# Minibinder design against a DUF2190 family protein

The target is a DUF2190 family protein from a Bacteroidota bacterium.

Target sequence: MAGVSNYEPYASNAEGLTQVLIDLKDTMAGKTVYAVAGFGALAFENVTQGAALYSRSSDGKVGLARAAGTLDEATVVGFAQTAKNTGEEVRVLTVGVLATSGLDAGDPFYLATGYGGITSTPPSTAGQYLVRVGEASTTANLIIQLEPPILLS

Starting binder sequence: MNINKYMSDEEIEEYKKEYGKDGDELISLKKELIEEVLKAKDKGIPEEDIAILDALIFQYEIMAKKSNDPSIKHALNILKEIKKLL

This is the structural model for those sequences.
Amino acid sequence: MAGVSNYEPYASNAEGLTQVLIDLKDTMAGKTVYAVAGFGALAFENVTQGAALYSRSSDGKVGLARAAGTLDEATVVGFAQTAKNTGEEVRVLTVGVLATSGLDAGDPFYLATGYGGITSTPPSTAGQYLVRVGEASTTANLIIQLEPPILLS
Amino acid sequence: MNINKYMSDEEIEEYKKEYGKDGDELISLKKELIEEVLKAKDKGIPEEDIAILDALIFQYEIMAKKSNDPSIKHALNILKEIKKLL
Repeated sequence: MAGVSNYEPYASNAEGLTQVLIDLKDTMAGKTVYAVAGFGALAFENVTQGAALYSRSSDGKVGLARAAGTLDEATVVGFAQTAKNTGEEVRVLTVGVLATSGLDAGDPFYLATGYGGITSTPPSTAGQYLVRVGEASTTANLIIQLEPPILLS
Repeated sequence: MNINKYMSDEEIEEYKKEYGKDGDELISLKKELIEEVLKAKDKGIPEEDIAILDALIFQYEIMAKKSNDPSIKHALNILKEIKKLL
């Protein structure tokens, strides 16, 4: 990596560490954490609401993840809470419920082979990555459960 | 109150050294978090809350590979300590 990114994840300083401890404490106390656990990161490209994101190794900026790319591109760090343009700070949702649309309720969801998408039909092509990202609780809500990429052979 | 049994003197000093005055707040928060985890364990922790912890551990492992910031490593260590308590 060519140095620390312009915007570190959630625990990039004392304030970030404080926030993750508060959110986890509230979760363990049974409180609903509507401000989902996540972090702010600069986007290196335009991202749409609910897009699956990866963190670029060169500078830590985020962009659209995909299963048919490099290992970095397949390593989902979270979802865009709202649409953002290049150079803007996007809140990256890592834990909780993503509000979205078009899901198959009750199905597991995986990183799509195209940029930023998710799908209930996992990739099956050798050289691509199988990346589970959560489970749909309704047609509009994804329970985020990020897993590491598995290289298909 | 035995909150201090979950942080060594060395760990407390490390937080004060790294974070200055903010370190005192972080120490207090970590102790409060551990206390809340133990209460939750006694009641039974829902699987979805365990999944949140696992997801945070996974996310922080990724961030720790990309950054030398001590706060990321401290967060990861705390998350792993909590996982061990469960």

All structures and binding outcomes here are computed, not measured.

## 1. E36R

The binder's Glu36, in helix 2, rests against target Lys25. With E36R, the binder may well bind less avidly, and it is dropped. No reliable pose emerges, so the new contacts are unknown. A positive charge beside Lys25 is a plausible cause.

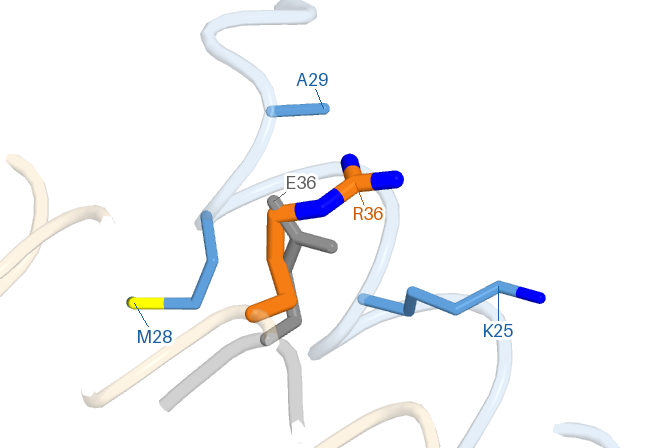
E36R near target Lys25, Met28 and Ala29, with the old side chain gray, the new one orange and target residues blue. These views use one predicted model apiece and draw its polar contacts as dashes; some don't hold up in repeat predictions, and the text doesn't count them.

## 2. L79R

Binder Leu79, in helix 4, only grazes target Leu24. Following L79R, the binder is predicted to bind less tightly, and Leu79 stays. The modelled pose is uncertain. Arginine may suit these nonpolar surroundings poorly, or it may disturb the binder's own packing.

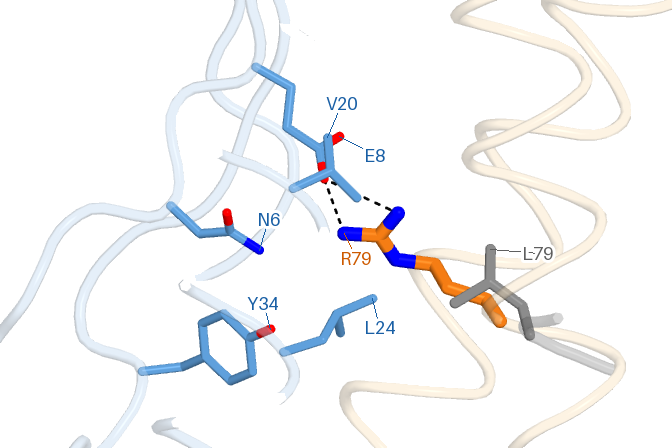
L79R with target Val20, Leu24 and Tyr34.

## 3. S71L

Also in helix 4, binder Ser71 lies against target Asn13. Predicted binding under S71L is impaired, so the starting binder remains the working design. Again the complex cannot be modelled with confidence. Leucine may be too bulky this close to the target's loop.

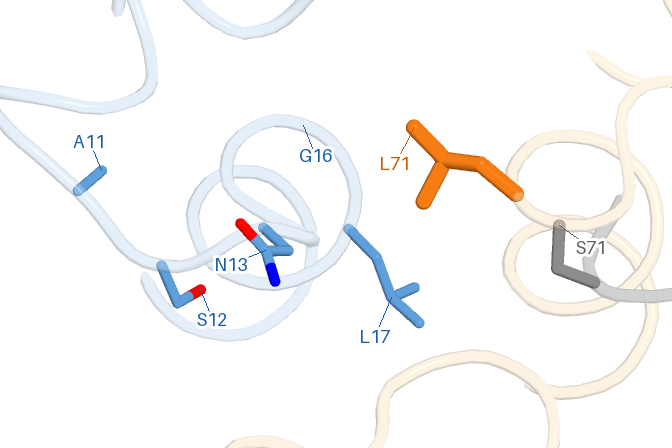
S71L with target Ser12, Asn13 and Leu17.

## 4. D49H

Binder Asp49, in helix 3, contacts target Thr27. Taken on its own, D49H appears to favor binding in the prediction, and this mutant becomes the working design.

His49 hydrogen-bonds to the Thr27 backbone and packs against Thr27 and Met28. The ring probably suits this helix end because it offers both a hydrogen-bond donor and a flat packing surface. The pose also shifts: binder Glu47, Glu48 and Ala51 reach target Glu135, Ser137 and Ile143, respectively, while some contacts with Ala14 and Pro148 are lost.

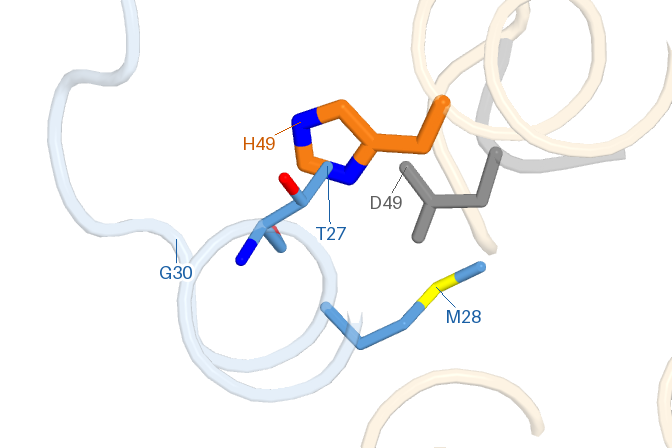
D49H with target Thr27, Met28 and Gly30.

## 5. K30R

Binder Lys30, in helix 2, brushes target Leu21. With K30R, the binder may well bind just as before, and the substitution is not kept. Arg30 makes no lasting target contact, so exchanging one positive side chain for another probably matters little here.

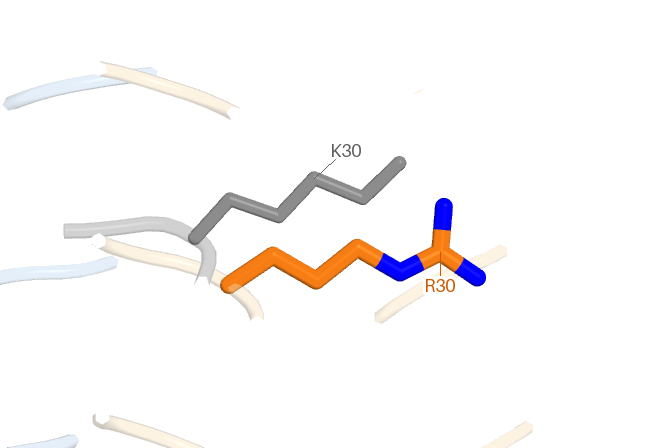
K30R, with no target residue near enough to be drawn.

## 6. E47W

Binder Glu47, in helix 3, sits near the like charge of target Glu135. Following E47W, the binder is expected to bind about as tightly as the working design, which is unchanged. Trp47 removes the charge pairing and lies against Glu135 and Ile143, but binder Ala51 loses Ile143. These effects may cancel.

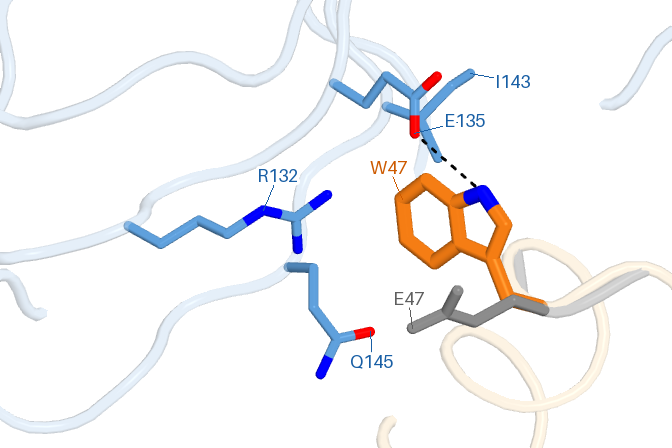
E47W with target Arg132, Glu135 and Ile143, the old binder overlaid on the new pose.

## 7. A51S

One turn along helix 3, binder Ala51 contacts target Ile143. Predicted binding under A51S is preserved, and Ala51 stays. Ser51 only skims Val97 and Ile143, which suggests that the alanine's contact contributes little.

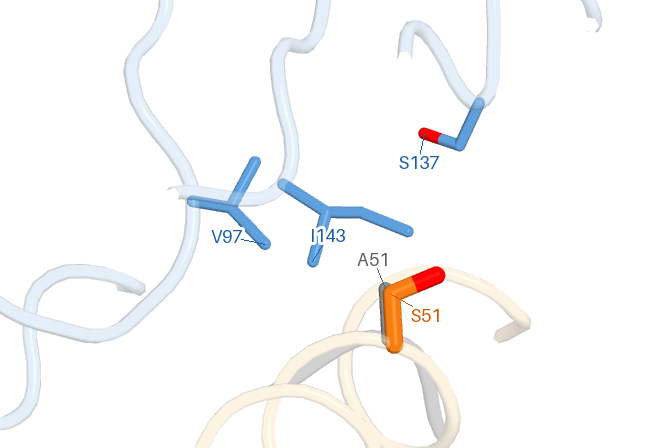
A51S with target Val97, Ser137 and Ile143, the old binder overlaid on the new pose.

## 8. E32A

Binder Glu32, in helix 2, forms a salt bridge with target Lys25. Taken on its own, E32A appears binding-neutral in the prediction and is not adopted. Ala32 hardly reaches Lys25, so the bridge seems dispensable. Exposed ion pairs often add little, because water solvates both partners well.

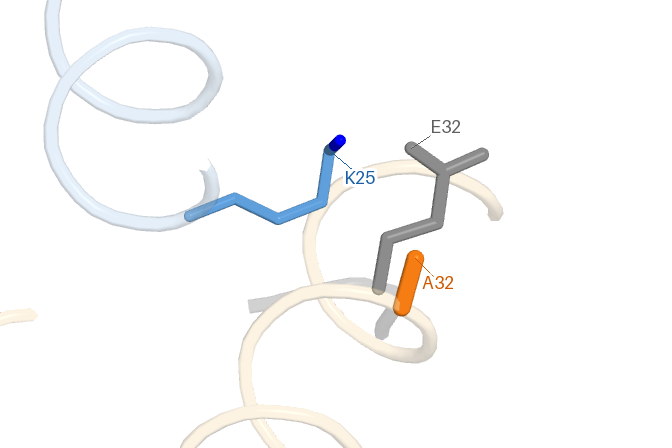
E32A with target Lys25.

## 9. D69H

Binder Asp69, in the loop between helices 3 and 4, touches target Ser12. With D69H, the binder may well bind much as before, and Asp69 stays. His69 keeps the contact and adds a hydrogen bond to the Ser12 backbone, while binder Met63 loses target Glu8. The new bond may merely replace one to water.

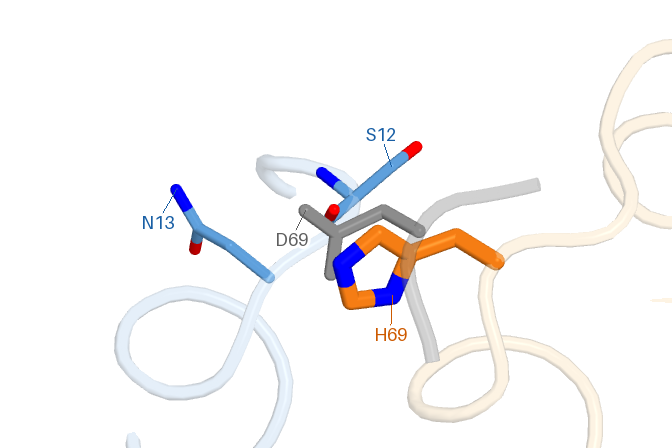
D69H with target Ser12 and Asn13.

## 10. S71A

In the working design, binder Ser71 hydrogen-bonds to the backbone of target Asn13 and packs against Asn13 and Leu17. Following S71A, predicted binding is about as tight as before, and the serine is retained.

Ala71 loses the hydrogen bond but keeps both packing contacts, and binder Ile52 picks up target Tyr34. Together with S71L, tested on the starting binder, this suggests that small size matters more than the hydroxyl.

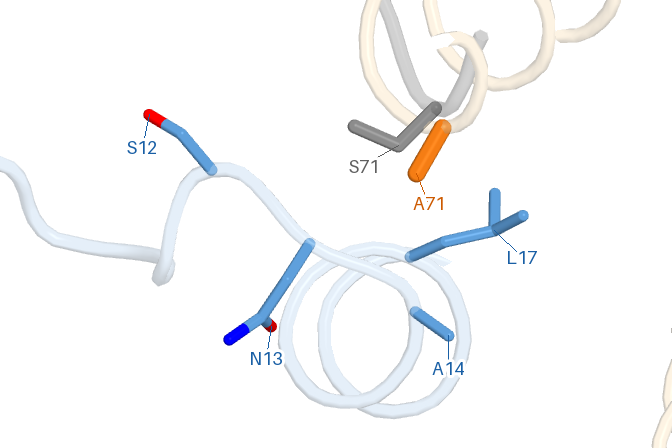
S71A with target Ser12, Asn13 and Leu17.

## 11. A51L

This mutant again replaces binder Ala51, which rests on target Ile143. Predicted binding under A51L is preserved, and the working design stands. Leu51 makes only a glancing contact with Gln145. Since alanine, serine and leucine fare alike, the position is probably peripheral.

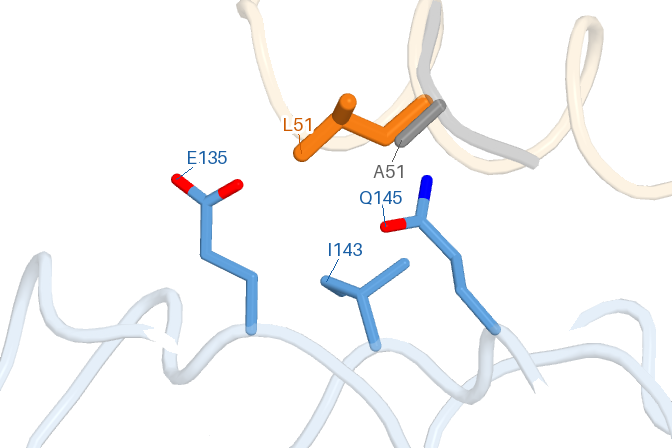
A51L with target Glu135, Ile143 and Gln145.

## 12. L56Q

Binder Leu56, in the middle of helix 3, packs against target Tyr10, Val20 and Val95. Taken on its own, L56Q appears to disfavor binding in the prediction and is discarded.

Of those partners, Gln56 keeps only Val95. The pose shifts, and binder His49 loses target Met28. A polar amide is probably costly in this hydrophobic patch, where it sheds water with few hydrogen bonds in return.

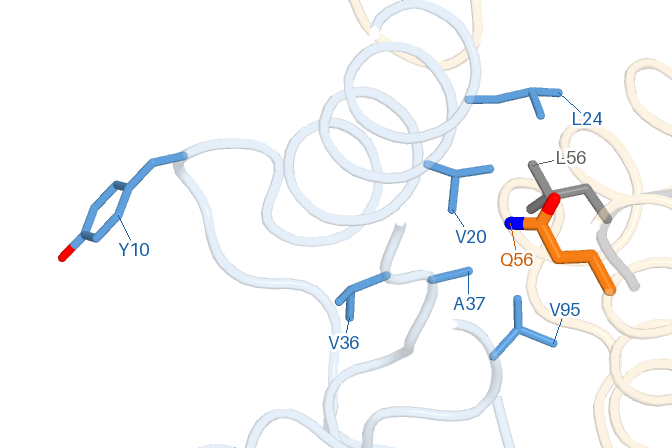
L56Q with target Tyr10, Val20 and Val95.

## 13. Q59E

Binder Gln59, in helix 3, now contacts target Pro9. With Q59E, the binder may well bind just as before, and the substitution is set aside. Glu59 lightly touches Val36, Ala37 and Gly38, while binder Ala51 and Met63 lose contacts. Neither polar side chain seems to gain much from this largely nonpolar surface.

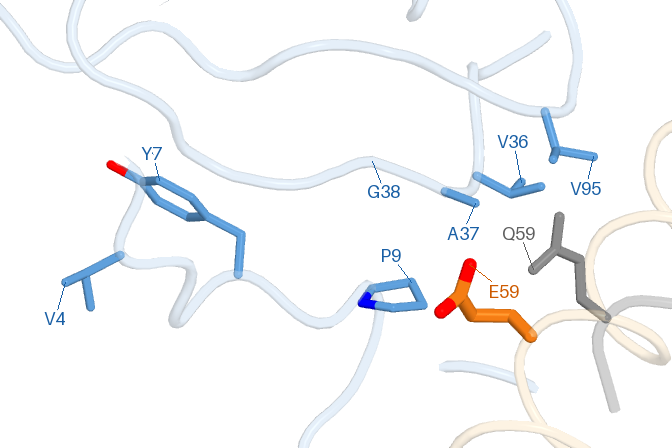
Q59E with target Pro9, Val36, Ala37 and Gly38.

## 14. Q59I

The same binder glutamine, resting on target Pro9, now becomes isoleucine. Following Q59I, the binder is predicted to bind more tightly, and the working design becomes D49H+Q59I.

Ile59 packs against Pro9, Val36 and Ala37, and binder Ile52 also reaches Val36. A branched hydrocarbon probably covers these nonpolar residues better than glutamine or glutamate can.

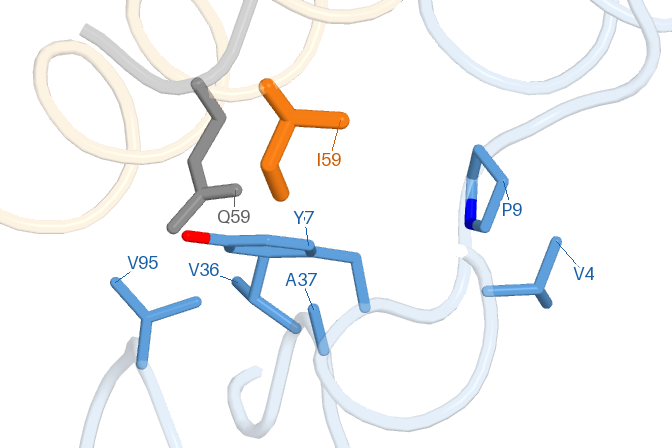
Q59I with target Pro9, Val36 and Ala37.

## 15. M63I

One turn further along helix 3, binder Met63 makes only faint contact with target Tyr10, Ala11 and Ser12. Predicted binding under M63I is greatly improved, and the working design becomes D49H+Q59I+M63I.

Ile63 packs against Phe39 and Val77 on the target's strands. The pose shifts, bringing binder Ile52 onto Val95 and Leu56 onto Ala37. Binder residues 47, 48 and 51 leave their partners, which ends the Glu47–Glu135 charge pairing. The compact, less flexible isoleucine likely helps seat helix 3 on the hydrophobic strands, so the gain may reflect the whole repositioning.

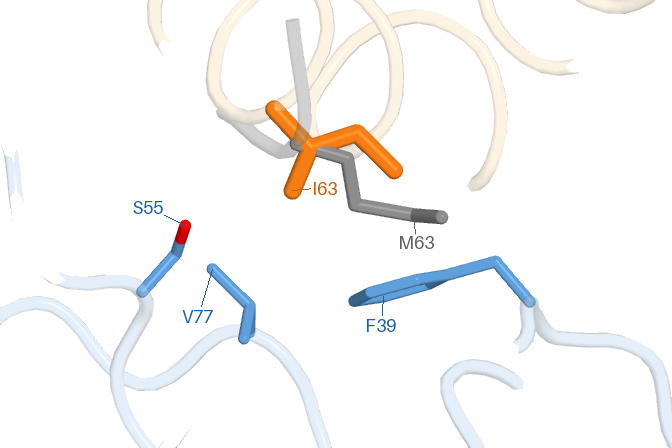
M63I with target Phe39, Ser55 and Val77, the old binder overlaid on the new pose.

## 16. K66G

Binder Lys66, near the end of helix 3, forms a salt bridge with target Asp72, hydrogen-bonds to the Ser55 backbone and packs against Ser55 and Ser57. Its own backbone hydrogen-bonds to that of Gly60. Taken on its own, K66G appears to strongly disfavor binding in the prediction, so Lys66 stays.

Gly66 loses this network and only grazes Asp59 and Gly60. Elsewhere, binder His49 loses Met28 and Asp69 loses Asn13, though Ala40 and Ile62 gain contacts. The lysine probably anchors this end of the helix, and glycine may also loosen the helix itself.

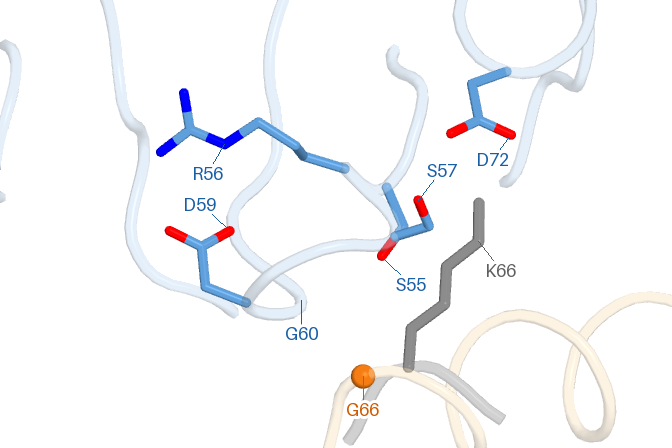
K66G with target Ser55, Ser57, Gly60 and Asp72.

## The final design

The best design is D49H+Q59I+M63I. It is predicted to bind far better than the starting binder, and its interface is modelled with confidence.

Final binder sequence: MNINKYMSDEEIEEYKKEYGKDGDELISLKKELIEEVLKAKDKGIPEEHIAILDALIFIYEIIAKKSNDPSIKHALNILKEIKKLL

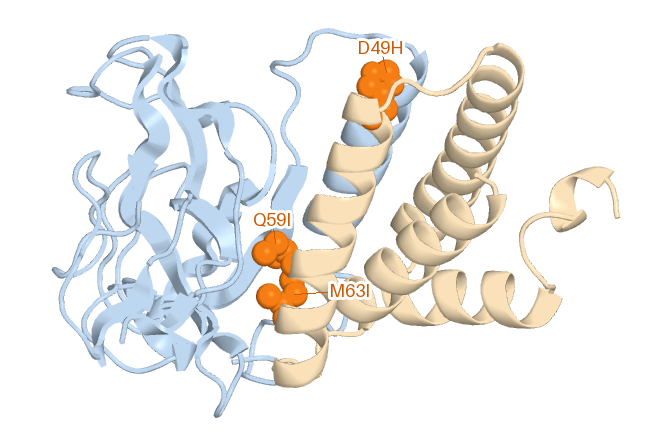
The final complex, with the target pale blue, the binder pale orange and the substituted side chains as orange spheres.

## What the target wants from a binder

The predictions favor a hydrophobic face on binder helix 3. In the final pose, Leu56 covers target Ala37 and Val95, Ile59 covers Phe39, Val77, Thr94 and Leu146, and Ile63 joins it on Phe39 and Val77. They also favor a polar anchor at each end of this face: His49 at the backbone of target Thr27, and Lys66 at Ser55 and Asp72.

Binder Tyr19, Leu26, Leu29, Leu33 and Val37 line the target helix from Ala14 to Met28, and Tyr60 meets Gly38 and Phe39, though none of these is tested by substitution.

Binder position 71 appears to need a small side chain, while positions 30, 32, 47, 51 and 69 tolerate the substitutions tried. The predictions argue against arginine at 36 or 79, bulk at 71, polar side chains in place of Leu56 or Ile59, and above all glycine at 66.